Side-chain recognition between a minibinder and a nitroreductase

The target is a nitroreductase, or possibly one domain of it, with this sequence: MPLEGEYEPSPEKWVRDQVELYERTGGREGNTLPGRPEPVVVFTTRGAKSGKVRKNPLMRVEHDGVYAMVASQGGAPKHPTWYFNLKAHPDQVTVQDGDRVRDGVAREVEGAEYDQWWERAVAAYRDYADYQQKTDRKIPIVLVEPTS

Its binding site combines helices, strands and loops, and mixes charged, polar and hydrophobic side chains. The partner is a helical minibinder of 93 residues, which starts from this sequence: QYKLSAAERARSRREIRRLLRKLLRNPGNEEKVDEDVVESFFQNIFYEDPGVTNEAALRRFLRRELGDLVNEGEIEFLVRLYNKFLEKVKPHI

Folding the sequences together gives this model.
């Protein structure tokens, strides 16, 4: 079931524009981050405090229909806001991958499962390894498992 | 990659040239440029030519498509703006 509620667009124009383009075209346009060749998907989450609907284009890290959201922020010292949205509302997430929109449930991974998904993330985007070197925080990985 | 129609390509090219003129009002002074103009300029370039994924490719695009409007110093200024924009994208990766 798609998330309902007031949508709060990103304060960054290029992010708002990319989300709009991606959603309008079913991912045929706006499907990479600016100046990058790697594909993205669009996640929709529920704001932890505000309860508003938020949207984020993130690197596509997918295996067997499960998506990983990698909380790297390019190696910044703090977790991204969407991480806290997923902690507060793990059953309120959707992923749009191309023209497919699916609701999912979020869970953070640790241990051996984390190591496996980290390897997949680095395979999708090699710079994640560099980003981990730049920060003292362990970069979280949150899986979004689509519901049938 | 989606193939642009002739009309879409023409609009993109006009917008790139319009935005270029705005960026070159203060050449060499990155601090005085409007960040929204920088973002729009490079987004239109990426839309027109998805192969622009690094500095060398950007330089080739600028010389090929805008060579009648820019000199080498202006190209280097635009490359610096490109790198500055990419740093703003990084936190979303």
């Amino acid at each position: 079931m798609p998330l309902e509620g007031e949508y709060e667009p990103s304060p960054e124009k290029w992010v708002r524009d990319q989300v709009e383009l991606y959603e309008r075209t079913g991912g045929r346009e706006g499907n990479t981050l600016p100046g990058r060749p790697e594909p993205v998907v669009v996640f929709t989450t529920r704001g932890a405090k505000s309860g508003k609907v938020r949207k984020n284009p993130l690197m596509r890290v997918e295996h067997d229909g499960v998506y990983a959201m990698v909380a790297s922020q390019g190696g910044a010292p703090k977790h991204p806001t969407w991480y806290f949205n997923l902690k507060a509302h793990p059953d309120q997430v959707t992923v749009q991958d191309g023209d497919r929109v699916r609701d999912g449930v979020a869970r953070e991974v640790e241990g051996a499962e984390y190591d496996q998904w980290w390897e997949r993330a680095v395979a999708a985007y090699r710079d994640y390894a560099d980003y981990q070197q730049k920060t003292d925080r362990k970069i979280p990985i949150v899986l979004v498992e689509p519901t049938s | 990659q989606y193939k642009l129609s002739a009309a879409e390509r023409a609009r993109s090219r006009r917008e790139i040239r319009r935005l270029l003129r705005k960026l070159l009002r203060n050449p060499g002074n990155e601090e005085k440029v409007d960040e929204d103009v920088v973002e729009s300029f490079f987004q239109n370039i990426f839309y027109e030519d998805p192969g622009v994924t690094n500095e060398a490719a950007l330089r080739r695009f600028l010389r090929r498509e805008l060579g009648d409007l820019v000199n080498e110093g202006e190209i280097e200024f635009l490359v610096r703006l490109y790198n500055k924009f990419l740093e703003k994208v990084k936190p979303h990766i």

All structures and effects on binding described here are computed, not measured. Each variant is made from the working design, the best so far, and is compared with it.

The pair p.Phe46Leu and p.Lys88Ile greatly weakens predicted affinity and is set aside. Binder Phe46, in helix 2, rests on the target loop at Pro34 and Gly35, while Lys88, in helix 4, only grazes target Glu12 and Trp14. The variant has no reliable modelled pose. Losing a flat ring against the loop is a plausible cause, but the two swaps cannot be separated.

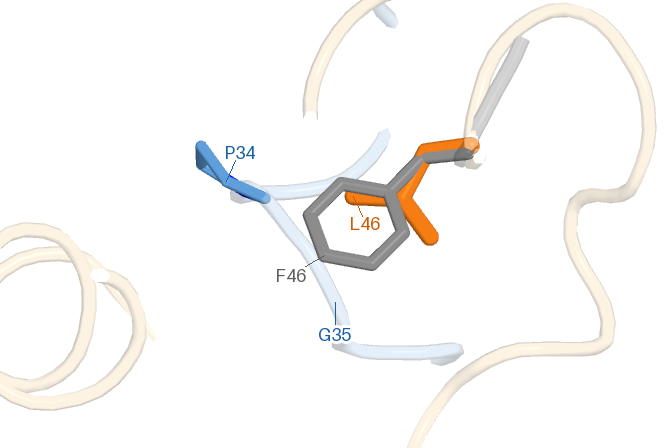
The p.Phe46Leu swap is laid onto the earlier pose, with the old side chain gray, the new one orange, and target Pro34 and Gly35 blue. Dashes in these pictures mark polar contacts in a single prediction; the text follows the consensus of the predictions, so the two can differ.

For the p.Glu39Ile variant, the interface is predicted to bind worse, and the working design stands. Binder Glu39 lies against target Trp14, and with isoleucine there the binder cannot be placed with confidence. A side chain branched at its beta carbon may sit poorly in this part of helix 2.

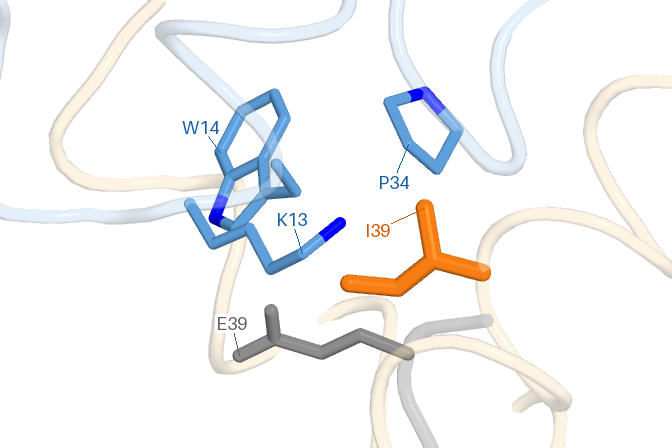
The p.Glu39Ile swap is shown with target Lys13, Trp14 and Pro34.

The computed verdict on p.Glu39Ser with p.Tyr47Trp is a gain, and both swaps enter the working design. Binder Ser39 still touches target Trp14. Further along helix 2, Tyr47 hydrogen-bonds to target Glu29, whereas the broader Trp47 lies against Asp17 and Leu21 on a target helix. Binder Gln43 also gains hydrogen bonds to target Gln18 and the Trp14 backbone, while binder His92 loses its packing against target Glu12. Helix 2 seems better seated, though neither swap can take sole credit.

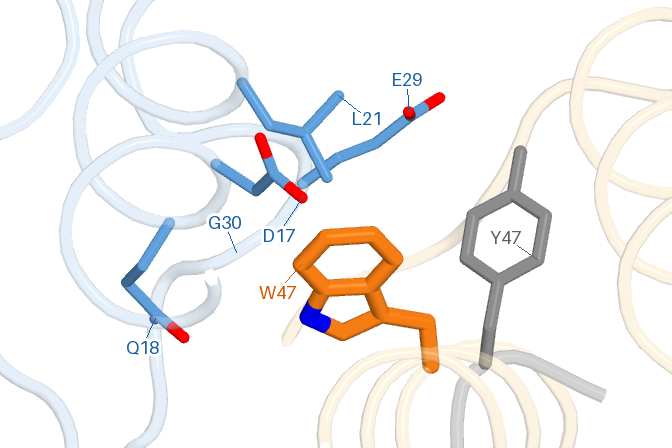
The p.Tyr47Trp swap is shown with target Asp17, Gln18, Leu21 and Glu29.

With p.Gln43Glu and p.Thr53Ser, affinity is expected to decrease, so neither is kept. Binder Thr53, in a loop, touches target Gly35, and binder Gln43 makes the hydrogen bonds just described. No dependable pose emerges. Glutamate cannot donate hydrogen bonds as the amide does, and it would bring negative charge near target Asp17, which may account for the loss.

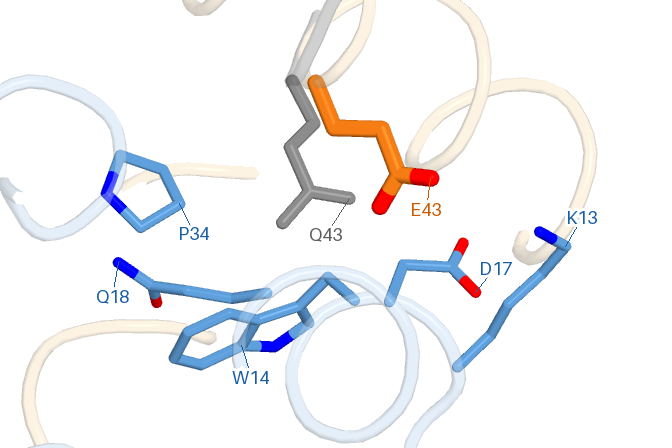
The p.Gln43Glu swap is shown with target Trp14, Asp17 and Gln18.

Once p.Ser39Val and p.Val89Gly are introduced, predicted binding becomes far weaker, and both are dropped. Binder Val89, in helix 4, nestles among target Trp14, Leu33 and Pro34. The new arrangement is uncertain, but glycine would remove that hydrophobic packing and could loosen the helix, while valine at binder position 39 again puts a beta branch beside target Trp14.

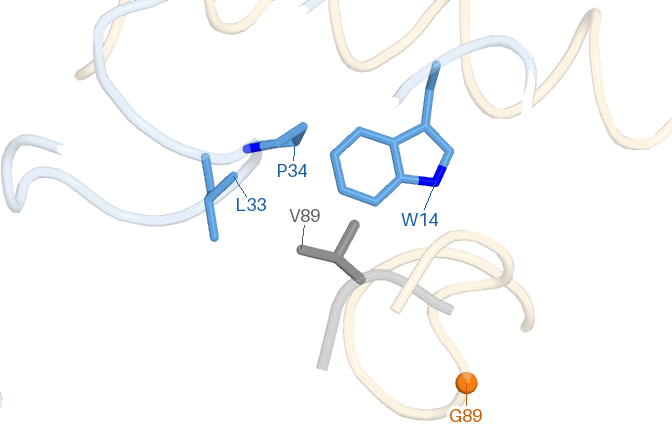
The p.Val89Gly swap is laid onto the earlier pose beside target Trp14, Leu33 and Pro34.

The pair p.Gln1Arg and p.Lys3Arg leaves predicted affinity about as it is and is not adopted. These positions in the binder's opening loop make no lasting target contact before or after, so the arginines apparently find no partner. Binder Lys90 picks up contact with target Tyr131, without evident benefit.

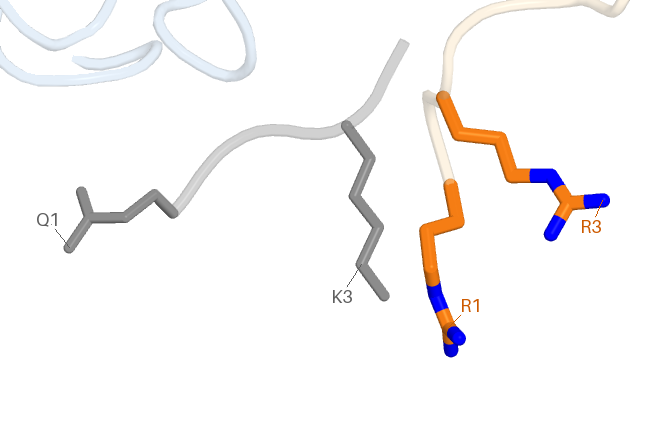
The p.Gln1Arg and p.Lys3Arg swaps are shown with the old binder laid onto the new pose and no target residue near enough to draw.

For the variant with p.Phe85Leu and p.Val89Phe, modelled binding is far worse, and the working design stands. In helix 4, Phe85 and Val89 both press against target Trp14 and Pro34. The variant yields no trustworthy pose although both positions stay hydrophobic, which suggests that shape matters here as well as oiliness.

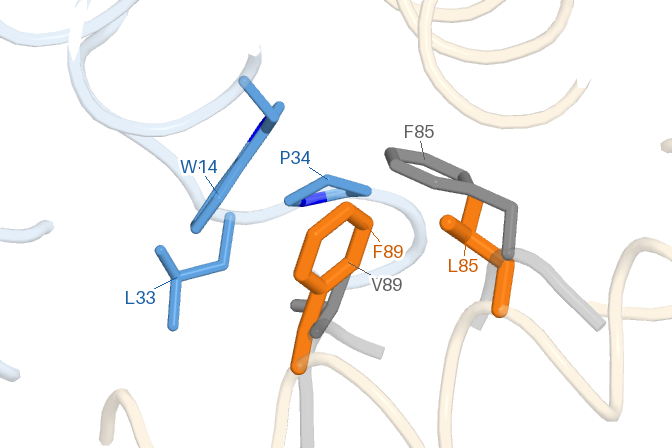
The p.Val89Phe and p.Phe85Leu swaps are shown with target Trp14, Leu33 and Pro34.

The computed verdict on p.Leu86Trp is a loss, so leucine stays. Leu86, in helix 4, only brushes target Pro34 and Gly35. Tryptophan reaches target Arg36, but binder Tyr2 loses contact with target Arg28. The large ring may win its new contact by nudging the rest of the binder out of place.

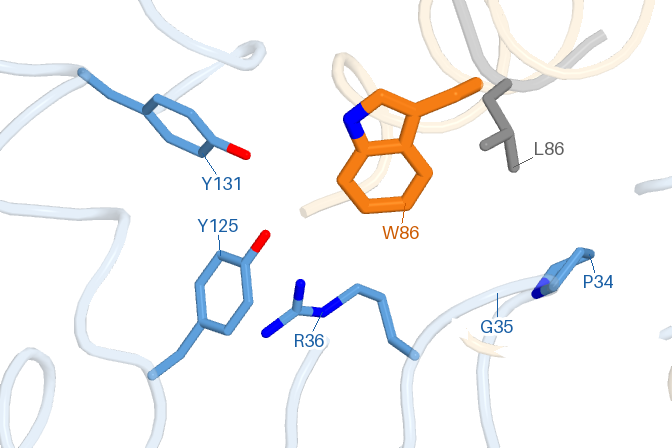
The p.Leu86Trp swap is shown with target Pro34, Gly35 and Arg36.

With p.Trp47Phe, affinity is expected to stay roughly put, and Trp47 is retained. Phenylalanine keeps the contact with target Leu21 and trades target Asp17 for Glu29. Either aromatic ring seems able to cover the leucine.

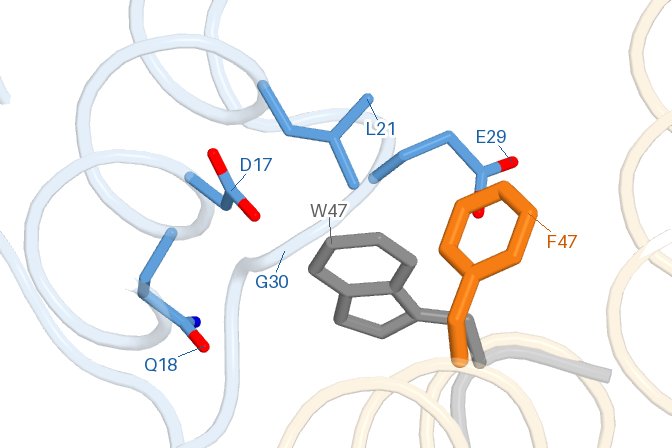
The p.Trp47Phe swap is shown with target Asp17, Leu21 and Glu29.

Once p.Pro91Arg is introduced, predicted binding becomes far tighter, and the swap joins the working design. Both residues, near the end of helix 4, merely skim target Gln73 and Gly74. Elsewhere, binder Lys88 settles against target Trp14, binder Phe46 leaves target Gly35, and the backbone of binder Ile93 loses its hydrogen bond to target Tyr128. These contacts do not explain so large a gain. Proline lacks a backbone amide hydrogen and constrains the chain, so replacing it may let the helix end more comfortably.

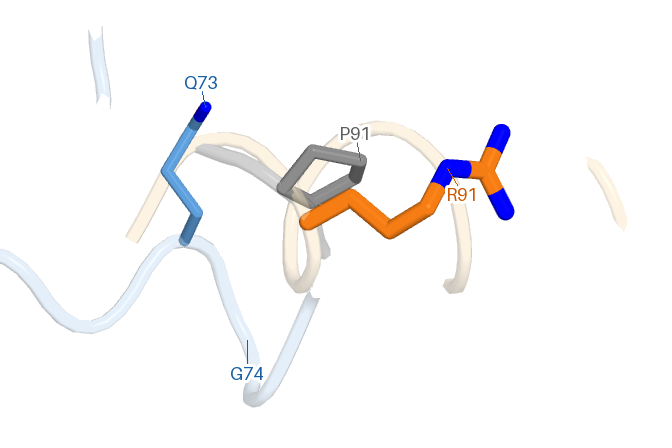
The p.Pro91Arg swap is shown with target Gln73 and Gly74.

The swap p.His92Asp sharply weakens predicted affinity and is discarded. His92, in helix 4, lies against target Trp14 and Val15 and hydrogen-bonds to the backbone of target Pro57. Aspartate touches and hydrogen-bonds to Trp14 but gives up the other partners, and binder Ile93 parts from target Tyr128. A short carboxylate cannot donate to a backbone carbonyl, and its charge is probably costly in these largely nonpolar surroundings.

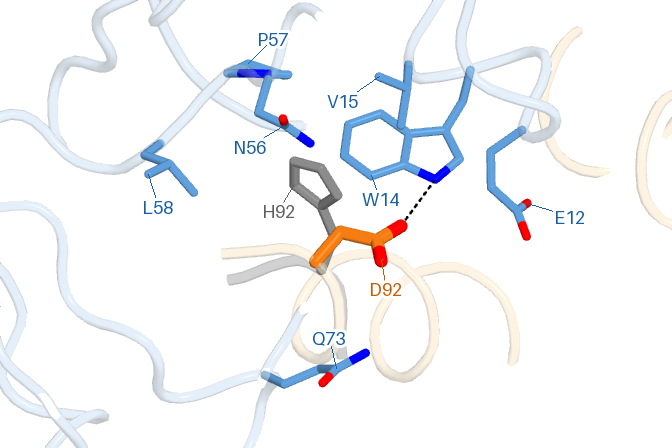
The p.His92Asp swap is shown with target Glu12, Trp14, Val15 and Pro57.

For the variant with p.Gln43Tyr and p.Val89Leu, the interface is predicted to bind far worse, and neither swap is kept. No reliable pose is available. Tyrosine is probably too bulky to reproduce glutamine's bonds to target Trp14 and Gln18, and leucine may overfill valine's place beside target Leu33 and Pro34. Either could be responsible.

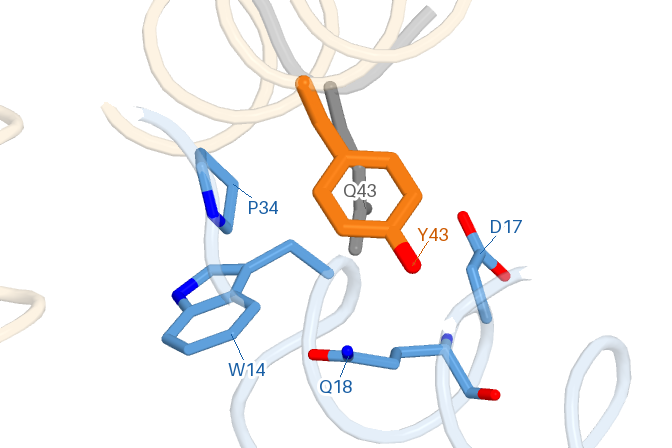
The p.Gln43Tyr swap is shown with target Trp14, Asp17, Gln18 and Pro34.

The computed verdict on p.Phe46Val with p.Val89Tyr is a large loss, leaving the working design unchanged. Binder Phe46 spans target Thr32, Leu33 and Pro34, and binder Val89 meets the same loop. The variant's placement is unresolved, but shrinking one side chain and enlarging the other plausibly spoils the fit around that loop.

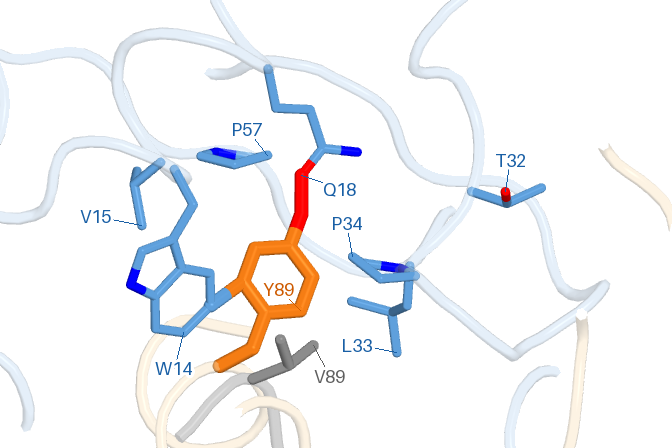
The p.Val89Tyr swap is shown with target Trp14, Thr32, Leu33 and Pro34.

With p.Gln43Asn and p.Thr53Gln, affinity is expected to fall steeply, and both are set aside. Binder Asn43 loses the hydrogen bonds to target Trp14 and Gln18 and scarcely reaches the surface. Binder Gln53 keeps threonine's contact with target Gly35 and adds Pro37. The likelier cause is therefore the amide at position 43, now a methylene shorter, although that swap is not tested alone.

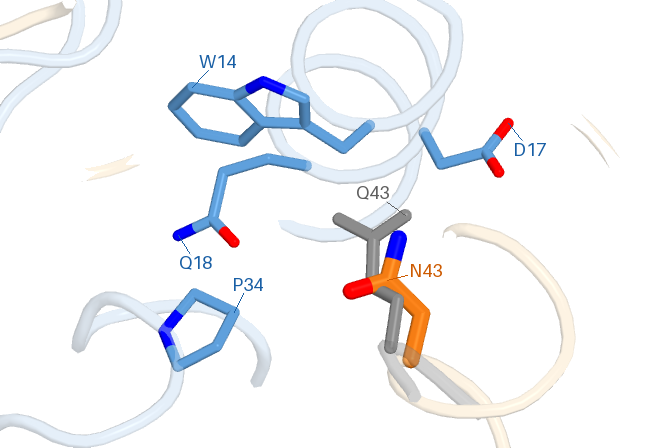
The p.Gln43Asn swap is shown with target Trp14, Asp17, Gln18 and Pro34.

Once p.Ser40Asp and p.His92Leu are introduced, predicted binding becomes weaker, and neither is carried forward. Ser40, in helix 2, hardly meets the target, whereas Asp40 forms a salt bridge with target Lys13 but also approaches the like charge of Asp17. Binder Leu92 contacts target Trp14, Leu33 and Pro57 without histidine's hydrogen bond, and binder Lys88 slips off Trp14. Repulsion and the missing bond may together outweigh the new contacts.

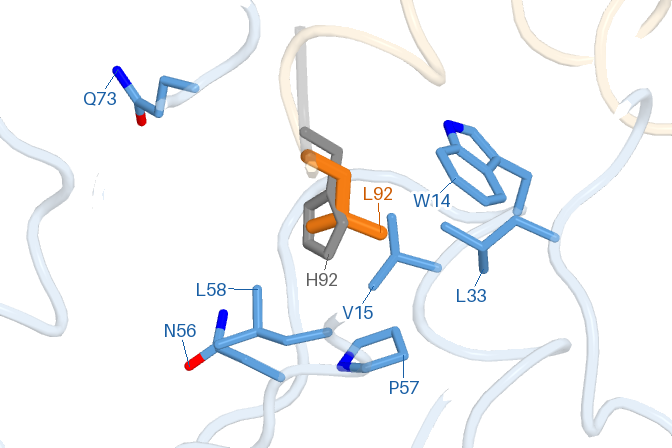
The p.His92Leu swap is shown with target Trp14, Val15, Leu33 and Pro57.

The swap p.Lys3Leu leaves predicted affinity essentially unchanged, so lysine stays. Binder Lys3 has no persistent partner, and leucine only grazes target Glu29, consistent with a loop position at the margin of the interface.

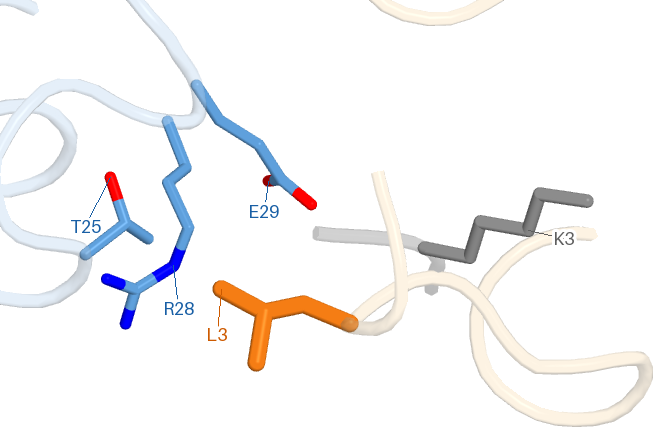
The p.Lys3Leu swap is shown with target Thr25, Arg28 and Glu29.

For the variant with p.Ser12Arg and p.Ile93Phe, the interface is predicted to bind better, and both swaps are adopted. In helix 1, Ser12 makes no stable target contact, while the longer Arg12 forms a salt bridge with target Glu29. At the binder's tip, Phe93 keeps isoleucine's contacts with target Leu33, Met59 and Tyr125, and its backbone still bonds to target Ser72. It gives up target Tyr128 but reaches Val40, Pro57 and Leu58, apparently filling a hydrophobic pocket more fully. Binder Leu86 also gains contact with target Pro34, and the binder's Lys90 backbone bonds to target Tyr131, while binder Thr53 leaves target Gly35. Either swap, or both, may supply the gain.

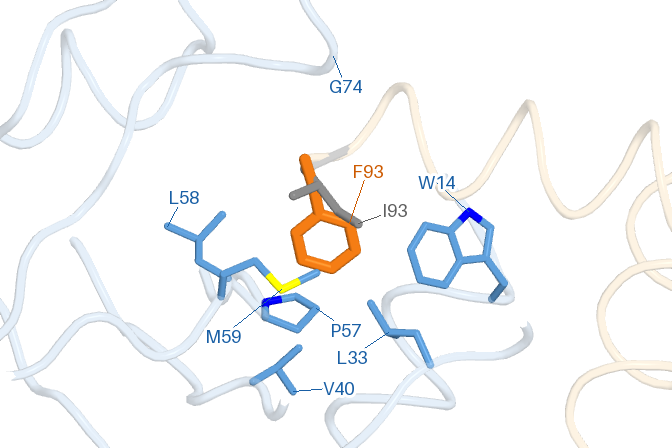
The p.Ile93Phe swap is shown with target Leu33, Val40, Pro57, Leu58 and Met59.

The best design overall carries p.Ser12Arg, p.Glu39Ser, p.Tyr47Trp, p.Pro91Arg and p.Ile93Phe. Its interface is confidently modelled, and it is predicted to bind far better than the start. Its sequence is: QYKLSAAERARRRREIRRLLRKLLRNPGNEEKVDEDVVSSFFQNIFWEDPGVTNEAALRRFLRRELGDLVNEGEIEFLVRLYNKFLEKVKRHF

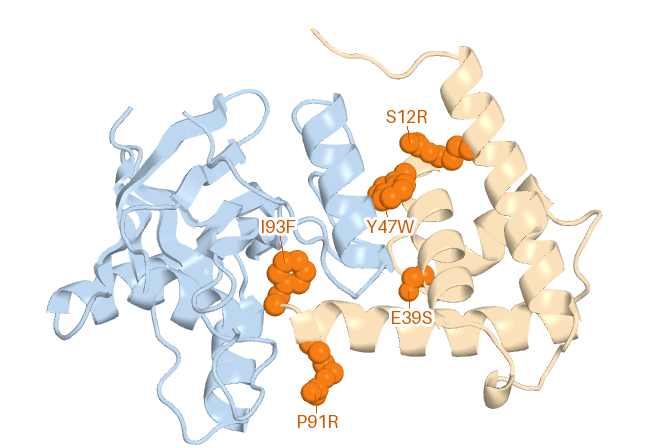
The whole final complex is shown with the target pale blue, the binder pale orange, and side chains that differ from the start as orange spheres.

The predictions favor a binder whose helices 2 and 4 fit closely around target Trp14, Leu33 and Pro34. On helix 2, they favor glutamine at 43 to bond with target Gln18 and the Trp14 backbone, phenylalanine at 46 against the loop, and tryptophan or phenylalanine at 47 over target Leu21. On helix 4, they favor phenylalanine at 85, compact valine at 89, arginine over proline at 91, and histidine at 92, which both packs and bonds to the target backbone. Phenylalanine at 93 in the hydrophobic pocket is favored together with arginine at 12 opposite target Glu29.

They disfavor beta branching at binder position 39, tryptophan at 86 and, strongly, aspartate at 92. Every variant that alters 43, 46, 85 or 89 also fares worse, although each carries a second swap, so those individual preferences remain inferences. The swaps tried at positions 1 and 3 make little predicted difference. At the center of this site, the predictions reward side chains of matching length, shape and hydrogen-bonding ability over those that are merely larger or more hydrophobic.